The target is a Knr4/Smi1-like domain-containing protein from Actinomycetes.

Target sequence: MPPPSGAGEKIDWQAAEARWGTAFPRDYMAFMAVYGVGDLGTEEDPDQVGVLSPFPTGGYEFSPQDFEDETGNARLTWEEEGPDQDDLDLDPEHILAWGGSDSADIFCWLTSDPDPENWPVLLFARHGSVTCEVVPCGMAEFLRRLLANEHASYKIDFTPAPRFVHWRTKRGFPAPAQ

Starting minibinder sequence: GEIDVFVNSEKSPWNVRFVSARILDKNGFDPDKIHKIHAEPDPDSPDPNPHLVIVVTDEDVEDIVAVLREHYGRVEIQ

Predicted complex (target, then binder):
């Protein structure tokens, strides 16, 4: 994982659970504490993968960075294209987006298990042969595999080196003290 | 080539990216030739209209702009 830029996000997880009706996996909570809301990319291409927050952020003041918009997009994609996919039968209410790529891929959890520690990643890849794919790992391991080019059929190029840029740094605000 | 346009939409950049990608896919543009679809607010404008960046392998720029203009009504190219 690239350096965190020292910012992280302070999140009221009780309020997040109340807002979204569920607890969250510990790997996501740890990611947010260390990295926060922002983008993985390279120096030349800084916006390749974005990570969302349970609350609107000030990074895009007129475009909230919470889960809502991409969750709606993933659910619509499943509802319009997914019923033709023979190997999955998903309830759209169990699709919750946590991120996305600059190729309009959507990264979700499949939230059917009441224990968030058991949620796999649900990947909506625009170039895939199927509408979506269950990836049997948590979101932090999904990102680690992505950076290490260890997924069998899904790749993003972070050459020469990955960087994480916090939303405040991207918008020109000073980074919080480390 | 790279297409850098302002689209006439009050939807969020996430929704503009999603809708634009689906429009291009449904109009038969090869998704393997469209390497990037990104949308963000214009940093130099208070206008909420998103700035859409599309990177394509080649050649289809005029056709892509025409399809986007048909959907969004008014598209301003930089």
């Amino acid at each position: 994982m690239p350096p965190p830029s020292g910012a992280g996000e302070k999140i009221d997880w009780q309020a997040a659970e109340a807002r979204w009706g569920t607890a969250f996996p510990r790997d996501y909570m740890a990611f947010m504490a260390v990295y926060g809301v922002g983008d993985l990319g390279t120096e030349e291409d800084p916006d390749q993968v974005g990570v969302l927050s349970p609350f609107p952020t000030g990074g895009y003041e007129f475009s909230p960075q919470d889960f809502e918009d991409e969750t709606g997009n993933a659910r619509l994609t499943w509802e319009e294209e997914g019923p033709d996919q023979d190997d999955l039968d998903l309830d759209p209410e169990h699709i919750l987006a946590w991120g996305g790529s600059d190729s309009a891929d959507i990264f979700c959890w499949l939230t059917s298990d009441p224990d968030p520690e058991n949620w796999p990643v649900l990947l909506f890849a625009r170039h895939g042969s199927v509408t979506c794919e269950v990836v049997p790992c948590g979101m932090a391991e999904f990102l680690r595999r992505l950076l290490a080019n260890e997924h069998a059929s899904y790749k993003i190029d972070f050459t020469p080196a990955p960087r994480f840029v916090h939303w405040r740094t991207k918008r020109g605000f000073p980074a919080p003290a480390q | 080539g790279e297409i850098d346009v302002f689209v006439n939409s009050e939807k969020s950049p996430w929704n503009v990216r999603f809708v634009s990608a689906r429009i291009l896919d449904k109009n038969g543009f090869d998704p393997d030739k469209i390497h990037k679809i990104h949308a963000e607010p214009d940093p130099d404008s208070p206008d909420p209209n998103p700035h859409l960046v599309i990177v394509v392998t080649d050649e289809d720029v005029e056709d892509i702009v025409a399809v986007l203009r048909e959907h969004y009504g008014r598209v301003e190219i930089q």

All structures and binding effects described here were predicted by computation, and none was measured.

The first mutant of the binder was Ser12Leu + Arg17Asn + Ala21Asp. Ser12, in a loop, had hydrogen-bonded to the target's Asp69. In the first helix, Arg17 had formed a salt bridge with the target's Glu70, bonded to its Ser101 backbone and rested on Ala104, while Ala21 lay against the target's Arg126. Predicted affinity fell far below that of the starting design, which remained the reference. No reliable pose emerged. Asparagine lacks arginine's charge and reach, but any of the swaps could have been responsible.

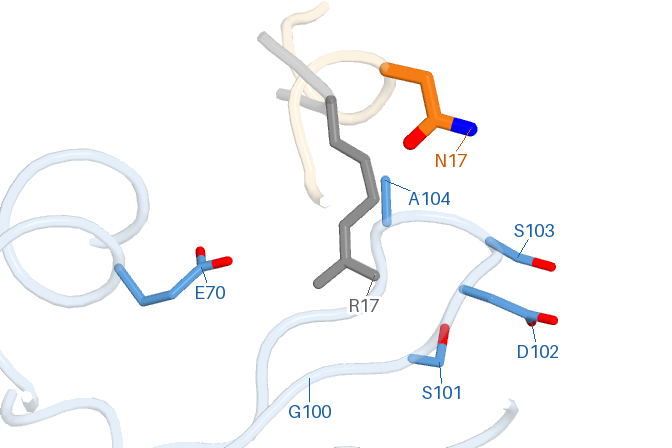
Arg17Asn near the target's Glu70, Ser101 and Ala104, with the old side chain gray, the new one orange and target residues blue. Here and below, any dashes link polar atoms that lie close in one sampled model; the description keeps to bonds found in a majority of the models.

Next came Phe18Trp + Ala21Gln + Lys36Asn. Like Ala21, Phe18 sat in the first helix, where it packed against the target's Asn73 and Leu76. Lys36, on the second strand, had paired with the target's Asp45 and Asp102. The result was a large predicted loss, and the binder could not be placed with confidence. Added bulk on the helix and the missing positive charge were both plausible causes.

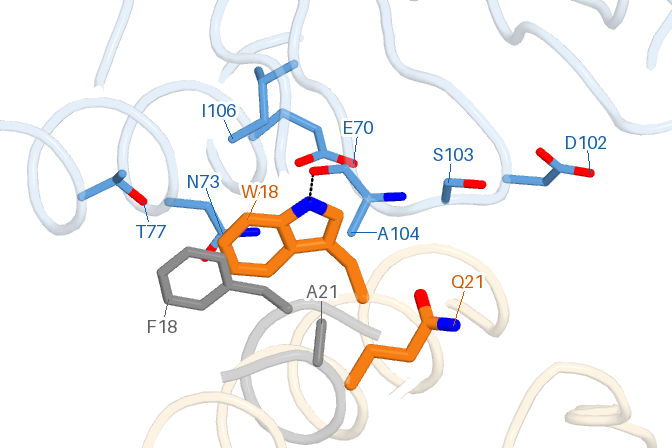
Phe18Trp and Ala21Gln near the target's Asn73, Thr77, Ala104 and Ile106.

Phe18Leu alone replaced the ring that lay against the target's Asn73 and Leu76. It scored far below the reference, with no dependable pose. Leucine is also hydrophobic, so shape probably mattered here as well as oiliness.

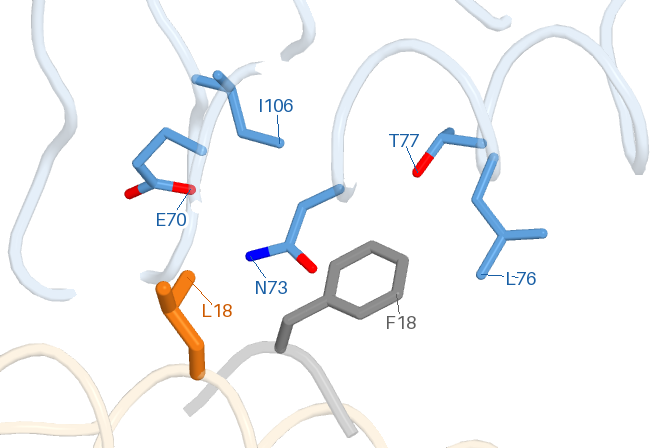
Phe18Leu near the target's Asn73, Leu76 and Ile106.

Phe18His put a smaller, polar ring against the same target residues. Predicted affinity was essentially unchanged, and the swap was not kept. His18 held on to the target's Asn73 and traded Leu76 for a hydrogen bond to Thr77. Elsewhere, the binder's Trp14 backbone and Asp32 gained bonds to the target's Asn73 and His127, respectively. A flat ring seemed to suit this site, with polar contacts perhaps offsetting lost packing.

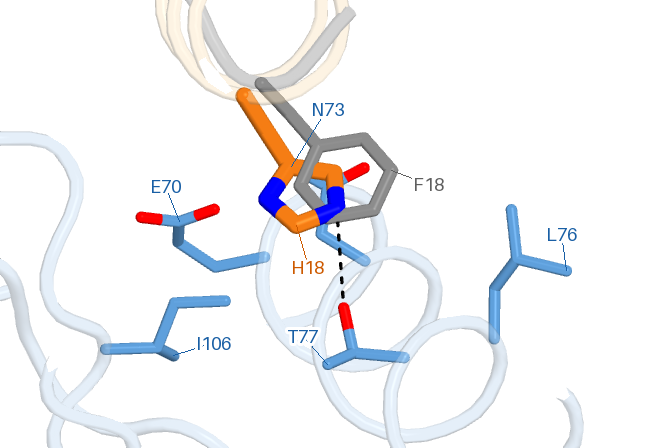
Phe18His near the target's Asn73, Leu76 and Thr77.

Ser12Ala + Asp25Val + Ile37Gln altered the serine bonded to the target's Asp69, a first-helix aspartate paired with its Arg126, and a strand residue bonded backbone to backbone with its Asp102. The modelled interface deteriorated sharply and yielded no trustworthy pose. Alanine and valine cannot supply the polar side-chain interactions they replaced, although their effects could not be separated from that of Ile37Gln.

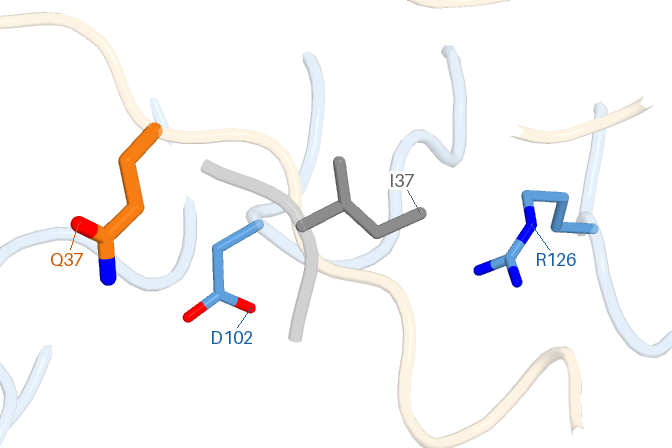
Ile37Gln, laid onto the earlier design's pose, with the target's Asp102 and Arg126.

Lys33Arg + Val55Ile + Val56Lys changed a loop residue and two third-strand residues, none in steady contact with the target. Predicted affinity rose greatly, and this mutant became the reference. Of the new side chains, only Lys56 reached the target, grazing Asp45. The binder's Trp14 gained packing against the target's Gly50 and Gly99, and its Asp32 bonded to the target's His127. Extra positive charge near an acidic surface, or a better-seated fold, may have helped, but no swap was isolated.

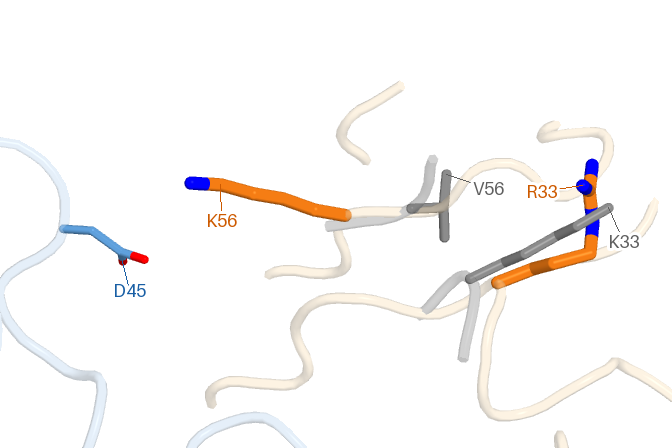
Val56Lys and Lys33Arg with the target's Asp45, the old binder laid onto the new pose.

Phe18Leu was then made in this reference, where the ring touched the target's Ile106 as well as Asn73 and Leu76. The swap was predicted to weaken binding greatly. Leu18 reached the target's Asn73 and Ile106 but not Leu76, and the binder's Pro41 left the target's Tyr60. A branched side chain apparently covered this patch less well than a ring.

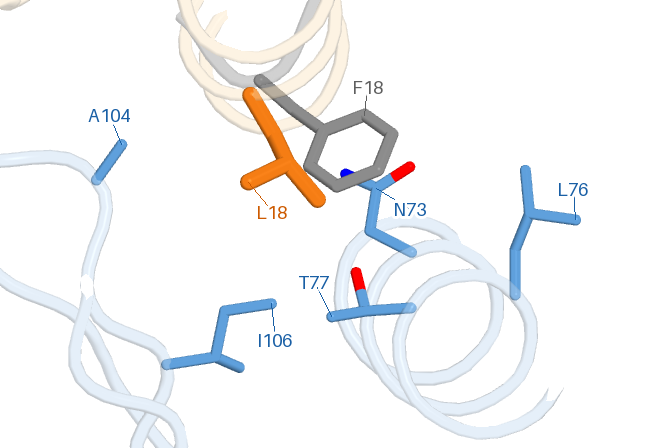
Phe18Leu among the target's Asn73, Leu76 and Ile106.

In Trp14Arg + Asp32Ala + His35Pro, the first-helix tryptophan had nestled against the target's Gly50, Leu52, Glu70, Gly99 and Gly100. Asp32, in a loop, had bonded to the target's His127, and His35, on the second strand, had brushed its Asp102 and Ser103. The mutant scored below the reference. Arg14 retained only the packing on the target's Glu70, Ala32 scarcely reached His127, and Pro35 made a backbone bond to Ser103. Glycines leave room for a broad ring to lie close to the backbone, so removing tryptophan was a likely contributor.

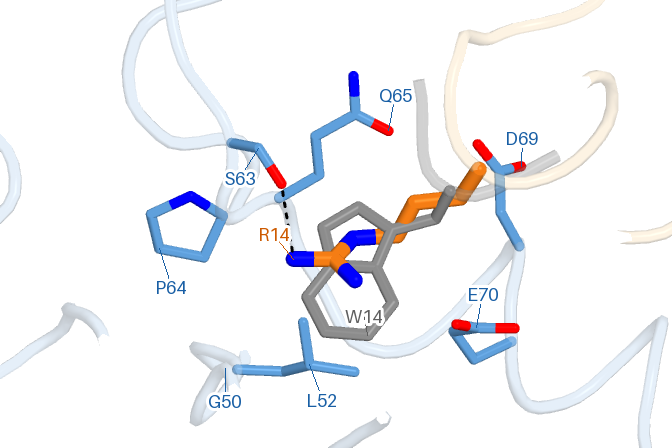
Trp14Arg near the target's Gly50, Leu52 and Glu70.

Ser12Tyr + Asn15Pro + Glu40Lys replaced the residues bonded to the target's Asp69 and Asn73, along with a second-strand glutamate close to the like charge of its Asp47. Predicted affinity dropped steeply, and no convincing pose remained. Proline may have disturbed the first helix, or tyrosine crowded the target's Asp69, masking any benefit from the charge reversal.

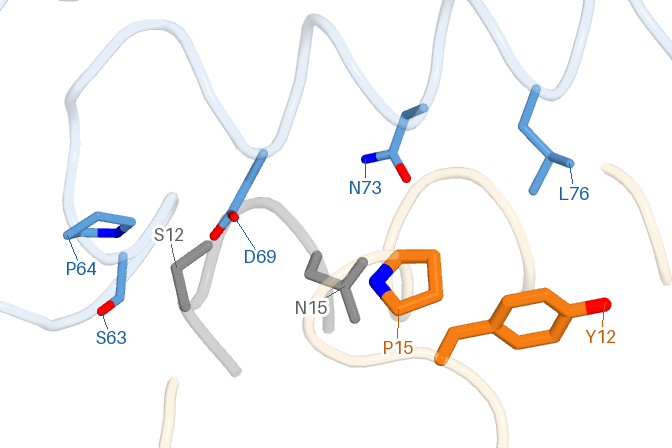
Asn15Pro and Ser12Tyr near the target's Asp69 and Asn73.

Val65Ala shortened a second-helix residue that had no steady target contact. The modelled interface improved, and the swap was carried into a new reference. Ala65 also stayed clear of the target, while the binder's Pro31 now rested on the target's Arg126. Alanine favors helices and may have helped the fold settle, but the contacts offered little explanation.

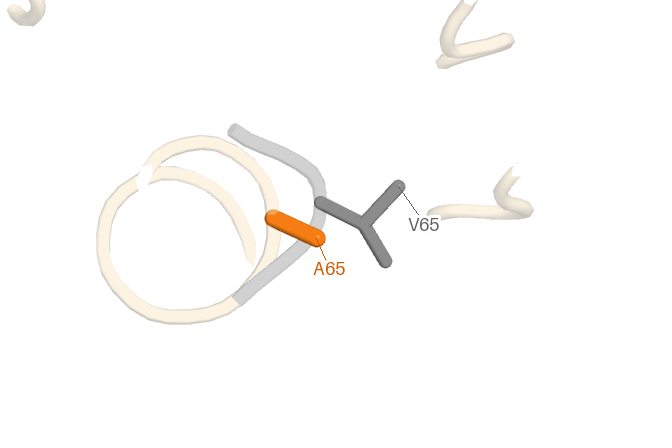
Val65Ala, with no target residue close enough to be drawn.

Phe18His + Asp25Arg + Lys36Trp changed the ring on the target's Asn73, Leu76 and Ile106, the partner of its Arg126, and the lysine that now paired with its Asp45, Asp47 and Asp102. A large predicted loss followed, without a credible pose. Since His18 alone had been tolerated earlier, suspicion fell on the other swaps, which put a positive charge by the target's Arg126 and removed one from its acidic cluster.

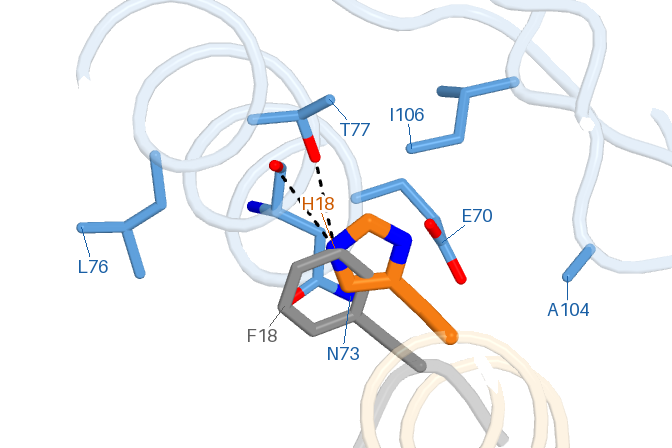
Phe18His near the target's Asn73, Leu76, Thr77 and Ile106.

Phe18Tyr + Lys36His + Pro48Val revisited that ring and that lysine, and changed a loop proline with no lasting target contact. Predicted affinity fell. Tyr18 preserved the ring's packing and added hydrogen bonds to the target's Thr77 and Asn73 backbone, while Val48 grazed the target's Phe62. His36 still lay against the target's Asp102 but made no salt bridges, probably the main cost, as histidine is mostly uncharged at neutral pH.

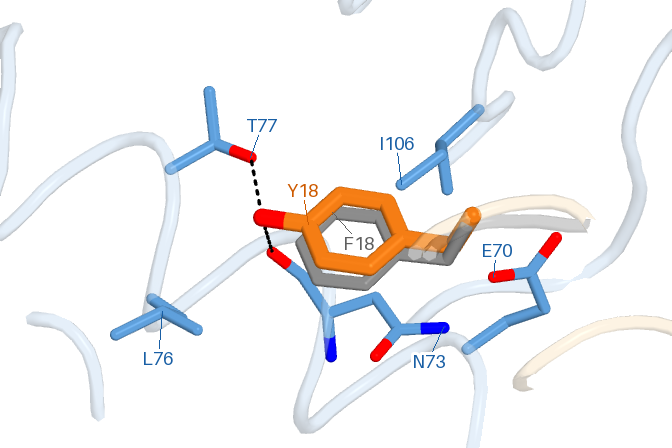
Phe18Tyr near the target's Asn73, Leu76, Thr77 and Ile106.

Arg17Phe replaced the side chain that engaged the target's Glu70, Ser101 and Ala104. The modelled interface deteriorated severely. Phe17 kept only the packing on the target's Ala104, and the pose shifted, costing the binder's Trp14, Phe18 and Pro31 some of their contacts. Arginine's charge and hydrogen bonding probably anchored the helix in a way bulk alone could not.

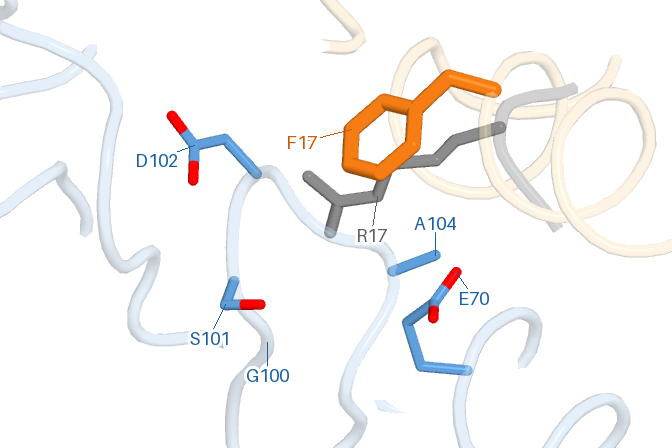
Arg17Phe near the target's Glu70, Ser101 and Ala104.

Ala21Gln enlarged the residue lying against the target's Arg126. It scored far below the reference. Gln21 packed on the target's Ala104 instead, and new contacts from the binder's Pro13, Trp14 and Ile37 did not compensate. This position likely had room only for a small side chain, consistent with the earlier mutants carrying aspartate or glutamine there.

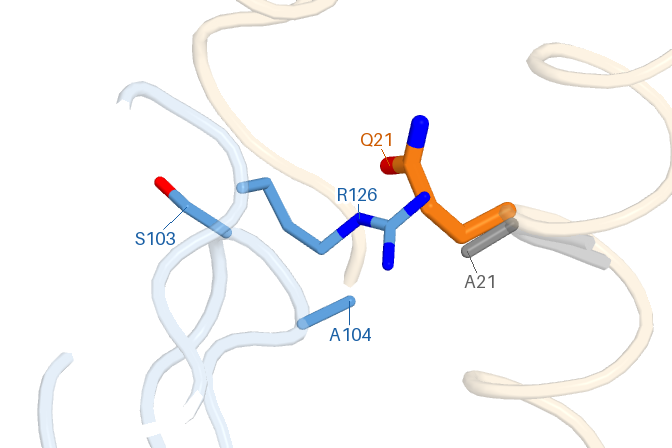
Ala21Gln near the target's Ser103, Ala104 and Arg126.

Phe18Arg + Lys26Arg + Ile37Val changed the ring on the target's Leu76 patch, a first-helix lysine that brushed its Glu80, and the backbone partner of its Asp102. Together they were predicted to weaken binding greatly. Arg26 gained a salt bridge to the target's Glu80, and Val37 kept the backbone bond. Arg18 bonded to the target's Thr77 and Ala104 backbone but left Leu76 and approached Arg126. That repulsion may explain why the pose moved and the binder's Lys36 and His38 lost their bonds to the target's Asp47.

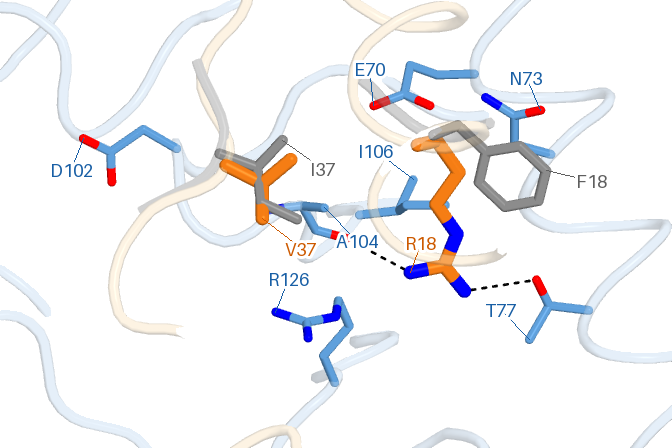
Phe18Arg and Ile37Val with the target's Asn73, Thr77, Asp102 and Arg126.

Ser12Asp + Phe18Met + His51Trp replaced the serine bonded to the target's Asp69, the same ring, and a third-strand histidine without steady target contact. Predicted affinity fell sharply. Asp12 faced the like charge of the target's Asp69, and Met18 reached the target's Ala104 but missed Leu76. These changes probably outweighed the new packing of Trp51 on the target's Phe62.

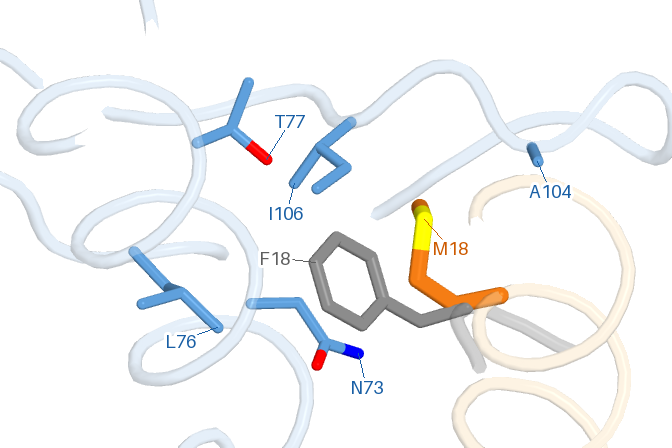
Phe18Met near the target's Asn73, Leu76, Ala104 and Ile106.

Arg22Gln neutralized a first-helix residue that formed a salt bridge with the target's Glu80. The outcome was a predicted loss. Gln22 only skimmed the target's Leu76, suggesting that the charge pair had been useful.

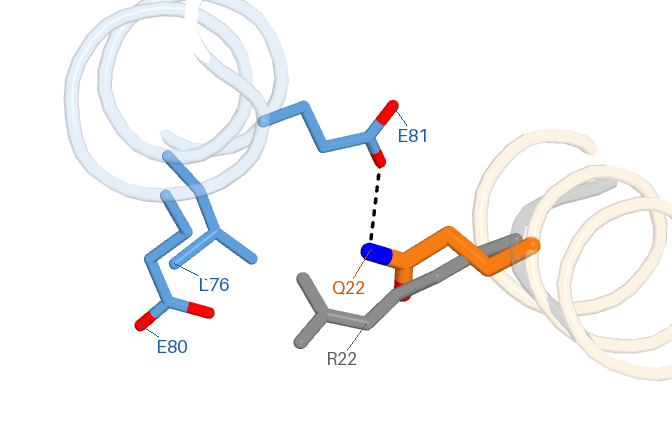
Arg22Gln near the target's Leu76, Glu80 and Glu81.

The best design overall carried Lys33Arg + Val55Ile + Val56Lys + Val65Ala. It scored far above the starting design and had a confidently modelled interface, although none of the swapped positions made a firm target contact.

Final sequence: GEIDVFVNSEKSPWNVRFVSARILDKNGFDPDRIHKIHAEPDPDSPDPNPHLVIIKTDEDVEDIAAVLREHYGRVEIQ

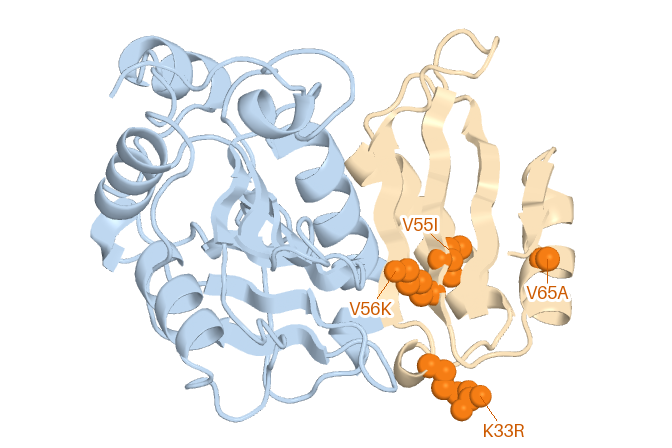
The whole final complex, with the target pale blue, the binder pale orange and the side chains that differ from the start as orange spheres.

Against this target, the predictions favored a binder anchored by its first helix. Single swaps gave the clearest evidence: arginine at 17 for the target's Glu70 and Ser101, a flat ring at 18 against its Asn73, Leu76 and Ile106, a small residue at 21 by its Arg126, and a positive charge at 22 for its Glu80. Combined swaps suggested keeping the binder's Trp14 on the target's glycine-rich patch, Ser12 and Asn15 for the target's Asp69 and Asn73, Asp25 for its Arg126, and Lys36 for its Asp45, Asp47 and Asp102. The predictions argued against leucine or other nonaromatic side chains at 18, added bulk at 21, broken salt bridges, and like charges facing the target's Asp69 or Arg126. The predicted gains came from leaving this core intact and changing residues outside it.